Tuning a minibinder along the strand of a freshwater metagenome protein

The target is an unannotated protein from a freshwater metagenome, possibly a single domain of something larger. Its binding site combines a strand near the N-terminus, a short helix and neighbouring loops.

Target sequence: MLLASDGQHEITSSEAESPNAPLGELGKYIYEPDNSLIRSRLMSDFAEPFGLQTISPDIAYLSSDEKISSPWVRGFEVIDNLVFDRKQLKAYVKKNNIGILEIKKRGSDISPEELRRELSPKGEGAATLVVTRVGDAHRVLVTQPIS

The starting binder, 82 residues long: MTLEYNSKTNTFRAEDDGVIDYLDFEEVSPILPEEIAALVDAGKISEAIIDITEKDGKLTIIVIFTDKKTGKIRLIWYDYTL

The binder's sixth strand pairs with the target's backbone between Asp6 and Ser13, while its fifth strand leans against the target helix around Ser36 and Ser40. The structures and binding outcomes here are all computer predictions, with nothing measured. Each mutant carries edits to the working design, the best binder up to that point.

What do V40I and W77R do together? They are predicted to strengthen binding, and the mutant becomes the working design. Position 40, in the binder's second helix, stays off the interface. On the sixth strand, Arg77 keeps tryptophan's contacts with the target's His9 and Trp72 but trades Asp34 for Pro71. Arginine's long, flat-tipped side chain may suit these rings, though neither edit is tested alone.

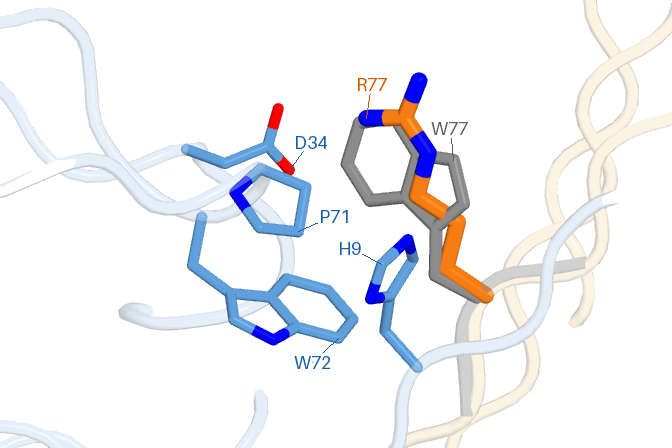
W77R, with the old side chain in gray, the new one in orange and the target's His9, Asp34, Pro71 and Trp72 in blue. These views use one predicted model apiece and draw its polar contacts as dashes; the description keeps to bonds found in a majority of the models.

How about I50F and K55E? The modelled interface improves, and both edits are kept. These fourth-strand positions have no lasting contact with the target before or after. The binder's Ile62 does gain contact with the target's Trp72, so a shift in the binder's own packing is possible, but the cause is unclear.

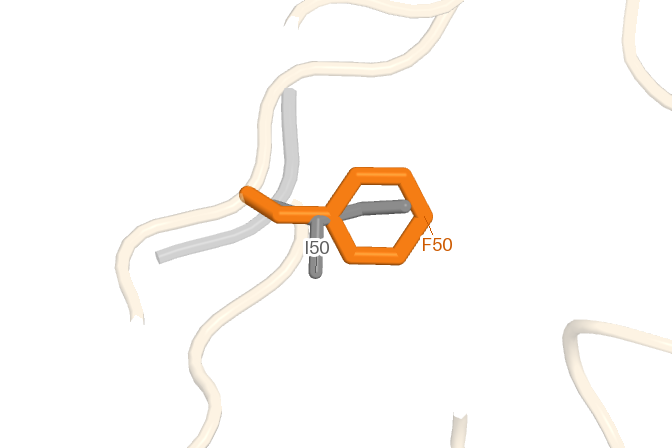
I50F, with no target residue near enough to draw.

What happens with D51P and I73T? Predicted binding is essentially unchanged, so the working design stays. Proline removes the salt bridge from the binder's fourth strand to the target's Arg39. Thr73, on the sixth strand, preserves the backbone hydrogen bonds to the target's Ser13 and the contact with Leu42. The salt bridge looks dispensable, unless the edits offset each other.

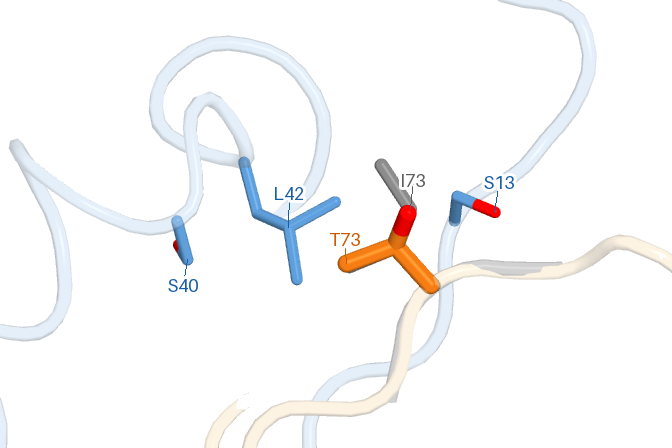
I73T beside the target's Ser13, Ser40 and Leu42.

Where do L59T and I76N lead? They are expected to reduce affinity sharply, and the model cannot place the binder reliably. In the working design, Leu59 on the fifth strand touches the target's Met1, and Ile76 on the sixth lies against Gln8 and Glu10. Both replacements are more polar, which may cost hydrophobic packing, and asparagine is also a poor strand former.

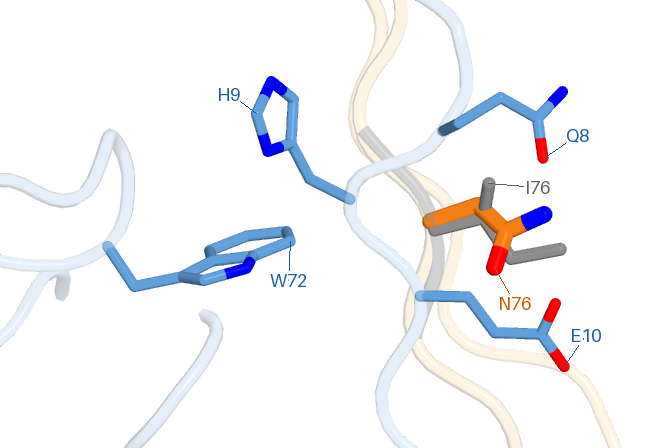
I76N with the target's Gln8, His9, Glu10 and Trp72.

And the trio E35Y, D51S and I62V? The predicted effect is strongly negative. In the binder's second helix, Tyr35 gives up a faint contact with the target's Gln8. Ser51 loses the Arg39 salt bridge, while the shorter Val62 still reaches the target's Ser36 and Trp72. Since the proline mutant tolerates losing that bridge, these contacts do not readily explain such a drop.

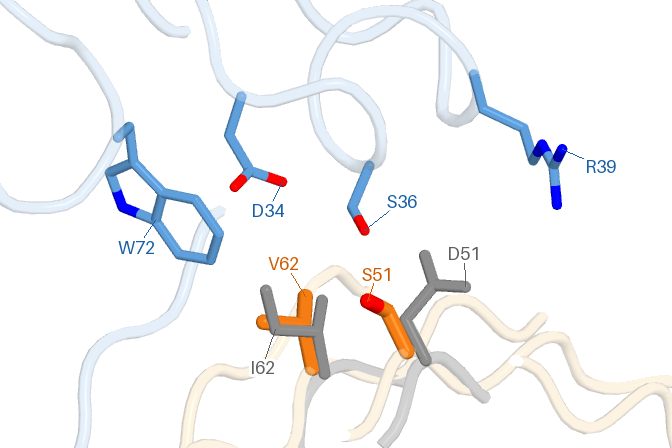
I62V and D51S near the target's Asp34, Ser36, Arg39 and Trp72.

What comes of I49E, K72Q and L75M? The modelled interface deteriorates greatly. Glu49 loses isoleucine's contact with the target's Arg39, while Gln72 adds a hydrogen bond to the target's Ser13 backbone. The binder's Leu75, midway along the sixth strand, sits among the target's Ser36, Leu37, Ser40 and Trp72. Methionine trades Ser40 for Leu42, and its flexible, unbranched chain may fill this pocket less well.

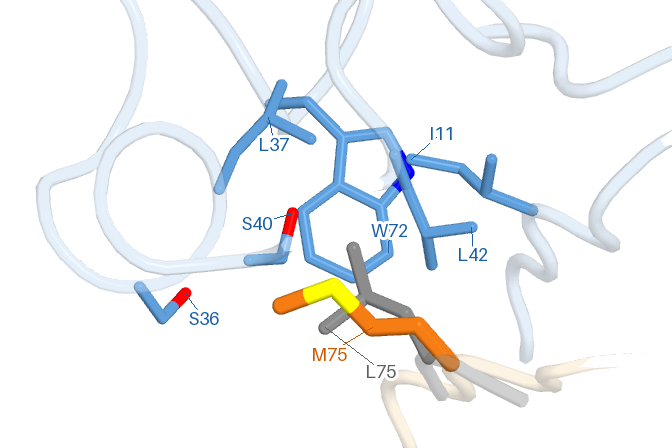
L75M among the target's Ile11, Ser36, Leu37, Ser40, Leu42 and Trp72.

How does a mutant with P30W, R74T and R77Y fare? It is predicted to weaken binding. Trp30, in the binder's first helix, only grazes the target's N-terminus. Tyr77 keeps arginine's neighbours, but its backbone pairs with the target's Gln8 instead of His9. Thr74 hydrogen bonds to the target's Thr12 and gives up the salt bridge to Glu10. The lost charge pair and the altered strand pairing are both plausible costs.

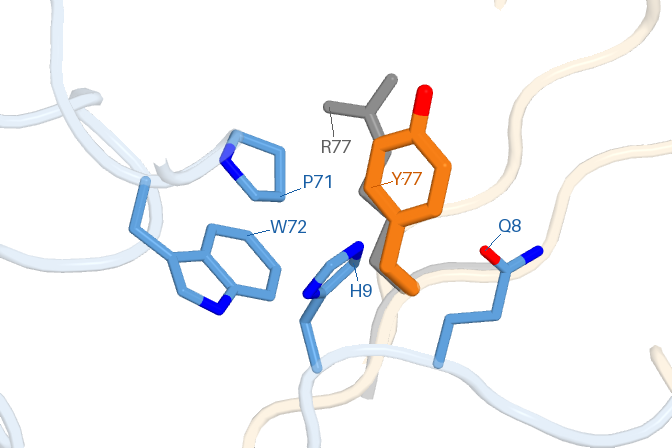
R77Y with the target's Gln8, His9, Pro71 and Trp72.

What about I73T again, now with K44L and I49D? This combination is expected to enhance affinity, and all three edits enter the working design. Leu44 lies in a binder loop off the interface, and Asp49 drops the contact with the target's Arg39. Thr73 keeps its partners, while the neighbouring Arg74 gains contact with the target's Thr12. That contact also appears in the earlier, neutral I73T mutant, so the source of the gain is uncertain.

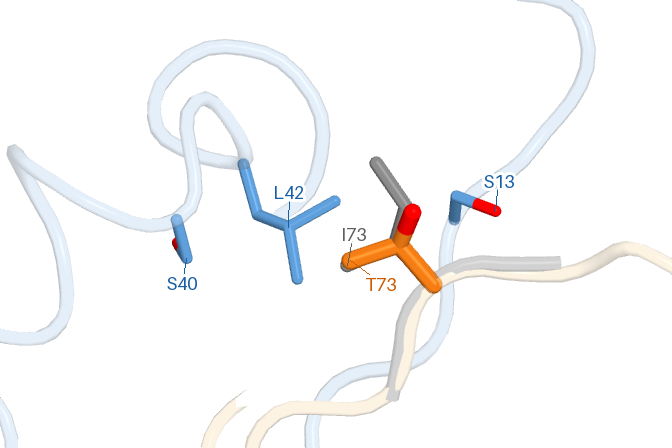
I73T alongside the target's Ser13, Ser40 and Leu42.

What follows from L75K and R77I? They are predicted to diminish binding severely, leaving no trustworthy model of the complex. Lysine brings a charge to the position that faces the target's Leu37 and Trp72, where burying it would probably be costly. Isoleucine also removes the long arginine side chain that lies along the target's His9, Pro71 and Trp72.

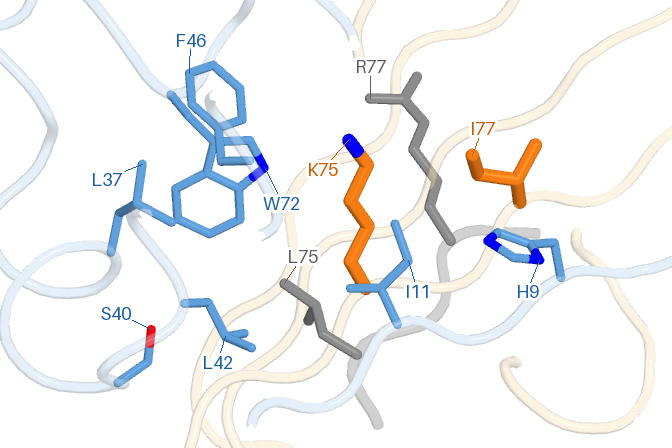
L75K and R77I with the target's His9, Ile11, Leu37, Ser40, Leu42, Phe46 and Trp72.

How do I62V, R74M and L75V play out? The predicted effect is large and negative. Val62 only brushes the target, and the uncharged Met74 cannot form the salt bridge with its Glu10. Val75 touches the target's Ile11, Leu42 and Trp72 but no longer reaches Ser36, Leu37 or Ser40. A looser grip on the helix and the missing charge may both contribute.

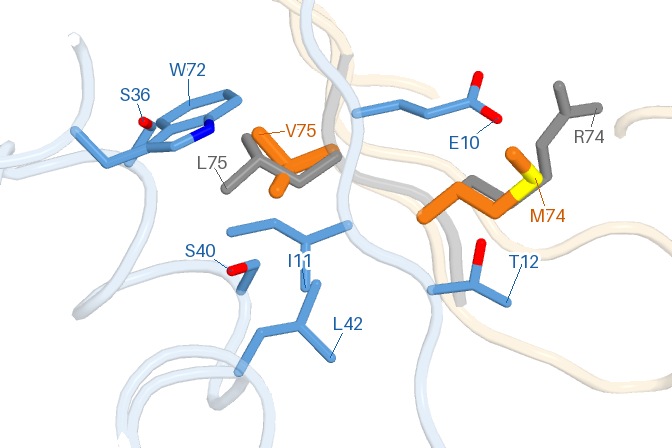
L75V and R74M with the target's Glu10, Ile11, Thr12, Ser36, Ser40, Leu42 and Trp72.

What if L75K comes with L32F and I76V? The modelled interface deteriorates drastically, with no dependable binding arrangement. The binder's Leu32 is a loop residue that merely skims the target's Leu2, and valine shortens the side chain lying over Gln8 and Glu10. Lysine is the likeliest cause, since both mutants carrying it at position 75 end this way.

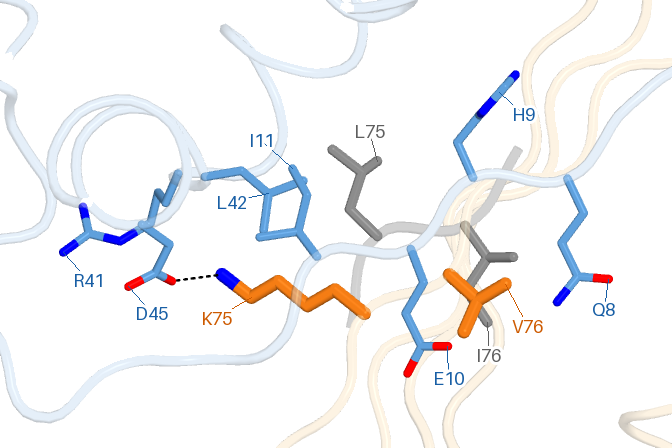
L75K and I76V with the target's Gln8, His9, Glu10, Ile11, Arg41, Leu42 and Asp45.

What is the effect of three valines, T73V, D79V and Y80V? Expected affinity stays about level, and the edits are not kept. Val73 holds the same partners as threonine, and Val79 retains the backbone hydrogen bonds to the target's Asp6 and Gly7. Val80 loses the target's Leu3 and Ala4, keeping Ser5. These positions seem fairly forgiving, perhaps because valine suits a strand and the backbone does much of the work.

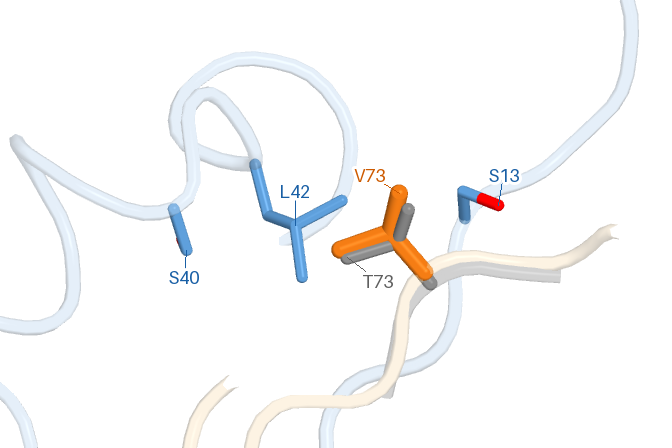
T73V next to the target's Ser13, Ser40 and Leu42.

What do P33T and L75Y bring? They are predicted to weaken binding greatly, and the binder's placement becomes uncertain. The binder's Pro33 is a loop residue with only a glancing contact to the target's Leu2. Tyrosine at position 75 may be too bulky for the space between the target's helix and Trp72, although losing proline could also unsettle the loop.

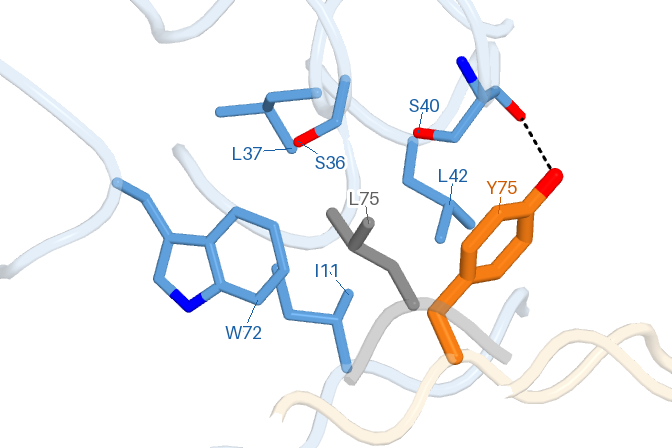
L75Y with the target's Ile11, Ser36, Leu37, Ser40, Leu42 and Trp72.

How about L32F, D51L and L75A? A steep reduction in affinity is expected. Phe32 remains marginal, and Leu51 replaces the salt bridge with nonpolar contact against the target's Ser36 and Arg39. Ala75 keeps its backbone bond to the target's Ile11 and touches Trp72, but loses the helix entirely. A methyl group probably leaves the pocket underfilled.

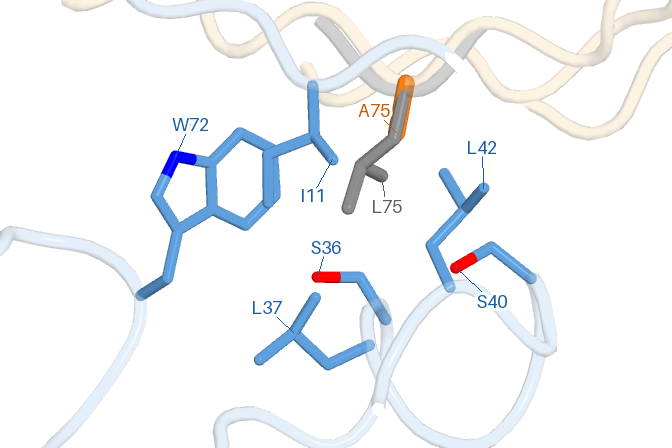
L75A amid the target's Ile11, Ser36, Leu37, Ser40, Leu42 and Trp72.

Where do I64D and R77S take the design? Their predicted effect is negative. The binder's Ile64, on the fifth strand, covers the target's Ser36, Arg39 and Ser40. Aspartate forms a salt bridge with Arg39 but loses Ser36, while Ser77 loses side-chain contact with the target's His9 and Pro71. The new charge pair, even with added backbone bonds at the target's N-terminus, apparently cannot repay the lost packing.

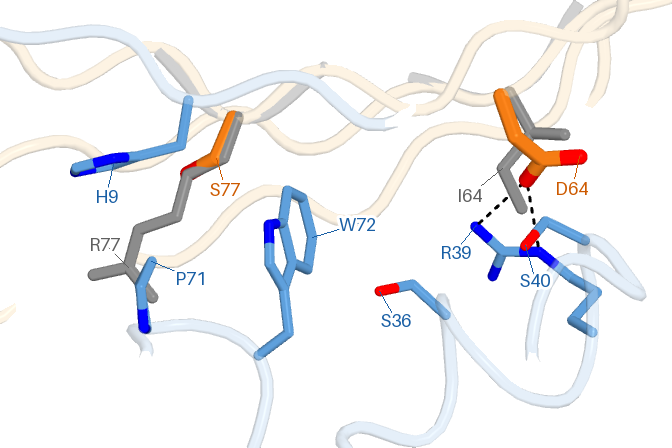
R77S and I64D with the target's His9, Ser36, Arg39, Ser40, Pro71 and Trp72.

What happens under I64F, R74N and Y80F? They are predicted to diminish binding substantially. Phe64 retains only Ser40 on the target helix. Asn74 hydrogen bonds to the target's Thr12 but loses the Glu10 salt bridge, and Phe80 swaps the target's Leu3 for Leu2. Because the valine mutant tolerates a change at position 80, the other two edits seem likelier causes.

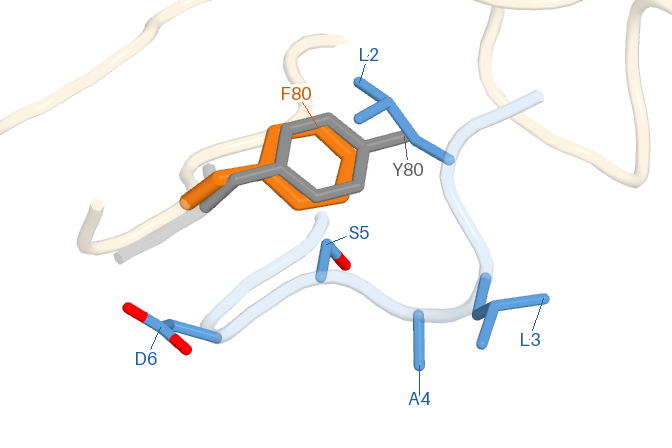
Y80F beside the target's Leu2, Leu3, Ala4, Ser5 and Asp6.

And the pair P33G and R74Q? The modelled interface deteriorates sharply. Gly33 grazes the target's Leu2 just as proline does, and Gln74 still touches Thr12. The only contact lost is the salt bridge to the target's Glu10, which points to the value of arginine's charge, though glycine may also loosen the binder's loop.

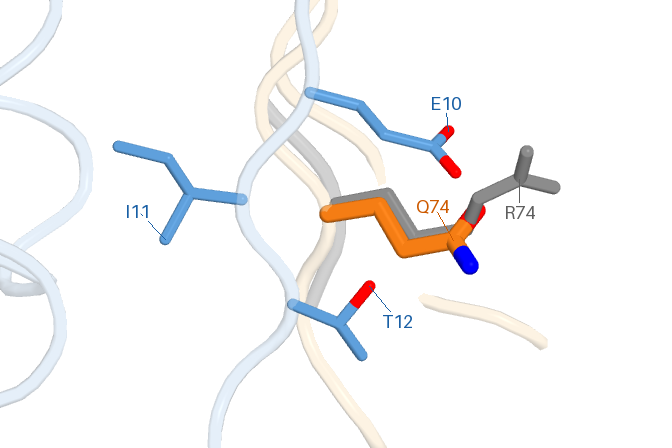
R74Q with the target's Glu10, Ile11 and Thr12.

What do I64M and L75I do? The pair is expected to reduce affinity. Met64 loses the target's Ser36 and Arg39. Ile75 picks up the target's Ile11 and Leu42 but loses Leu37. Both side chains remain hydrophobic and similar in size to the originals, which suggests that shape matters against this helix.

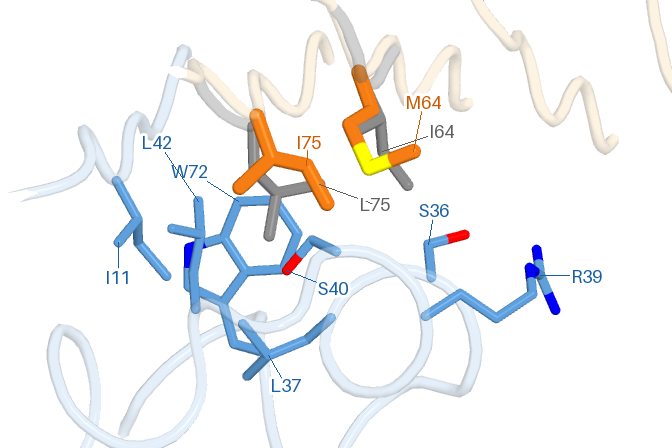
L75I and I64M with the target's Ile11, Ser36, Leu37, Arg39, Ser40, Leu42 and Trp72.

How do T73H and I76R fare? The predicted effect is heavily negative. His73 keeps the backbone bonds to the target's Ser13 but loses Leu42, which isoleucine, threonine and valine all reach. Arg76 forms a salt bridge with the target's Glu10 and loses Gln8. With the binder's Arg74 already paired to that glutamate, another positive charge may add little to offset the lost packing.

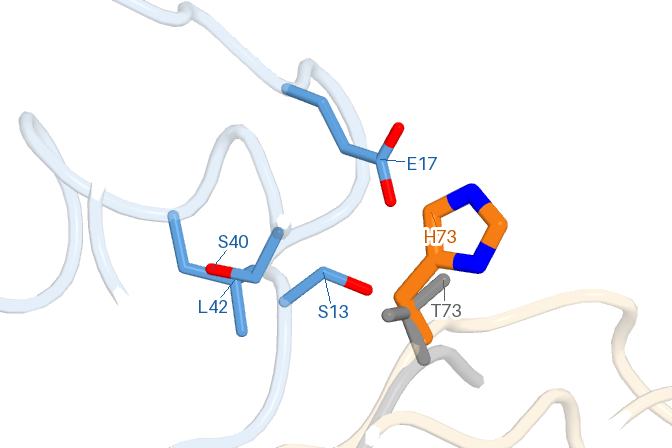
T73H near the target's Ser13, Glu17, Ser40 and Leu42.

The best design overall carries V40I, K44L, I49D, I50F, K55E, I73T and W77R. It is predicted to bind far more strongly than the starting binder, with a confidently modelled interface.

Its sequence: MTLEYNSKTNTFRAEDDGVIDYLDFEEVSPILPEEIAALIDAGLISEADFDITEEDGKLTIIVIFTDKKTGKTRLIRYDYTL

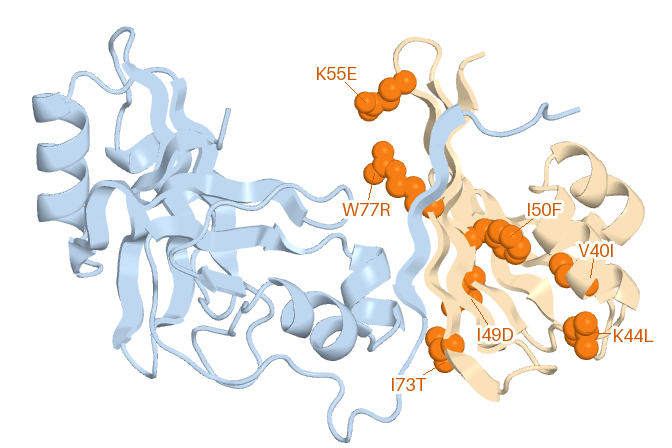
The whole final complex, with the target in pale blue, the binder in pale orange and side chains that differ from the start as orange spheres.

The predictions favor a binder whose sixth strand pairs with the target from Asp6 to Ser13. Since edits always come in groups, the side-chain preferences are inferred from patterns. The clearest are leucine at binder position 75, fitting among the target's Ser36, Leu37, Ser40 and Trp72, and arginine at 74, pairing with the target's Glu10. Every mutant that replaces either has weaker predicted binding.

Around that pair, the model favors isoleucine at binder positions 62, 64 and 76, facing the target's Trp72, helix and strand respectively. It prefers arginine at 77 along the target's His9, Pro71 and Trp72, and a beta-branched residue such as threonine at 73 beside Leu42. Binder positions 79 and 80 appear more permissive. The changes to avoid are a charge, a ring or a short side chain at 75, a neutral residue at 74, and new salt bridges at 64 or 76 that come at the expense of close packing.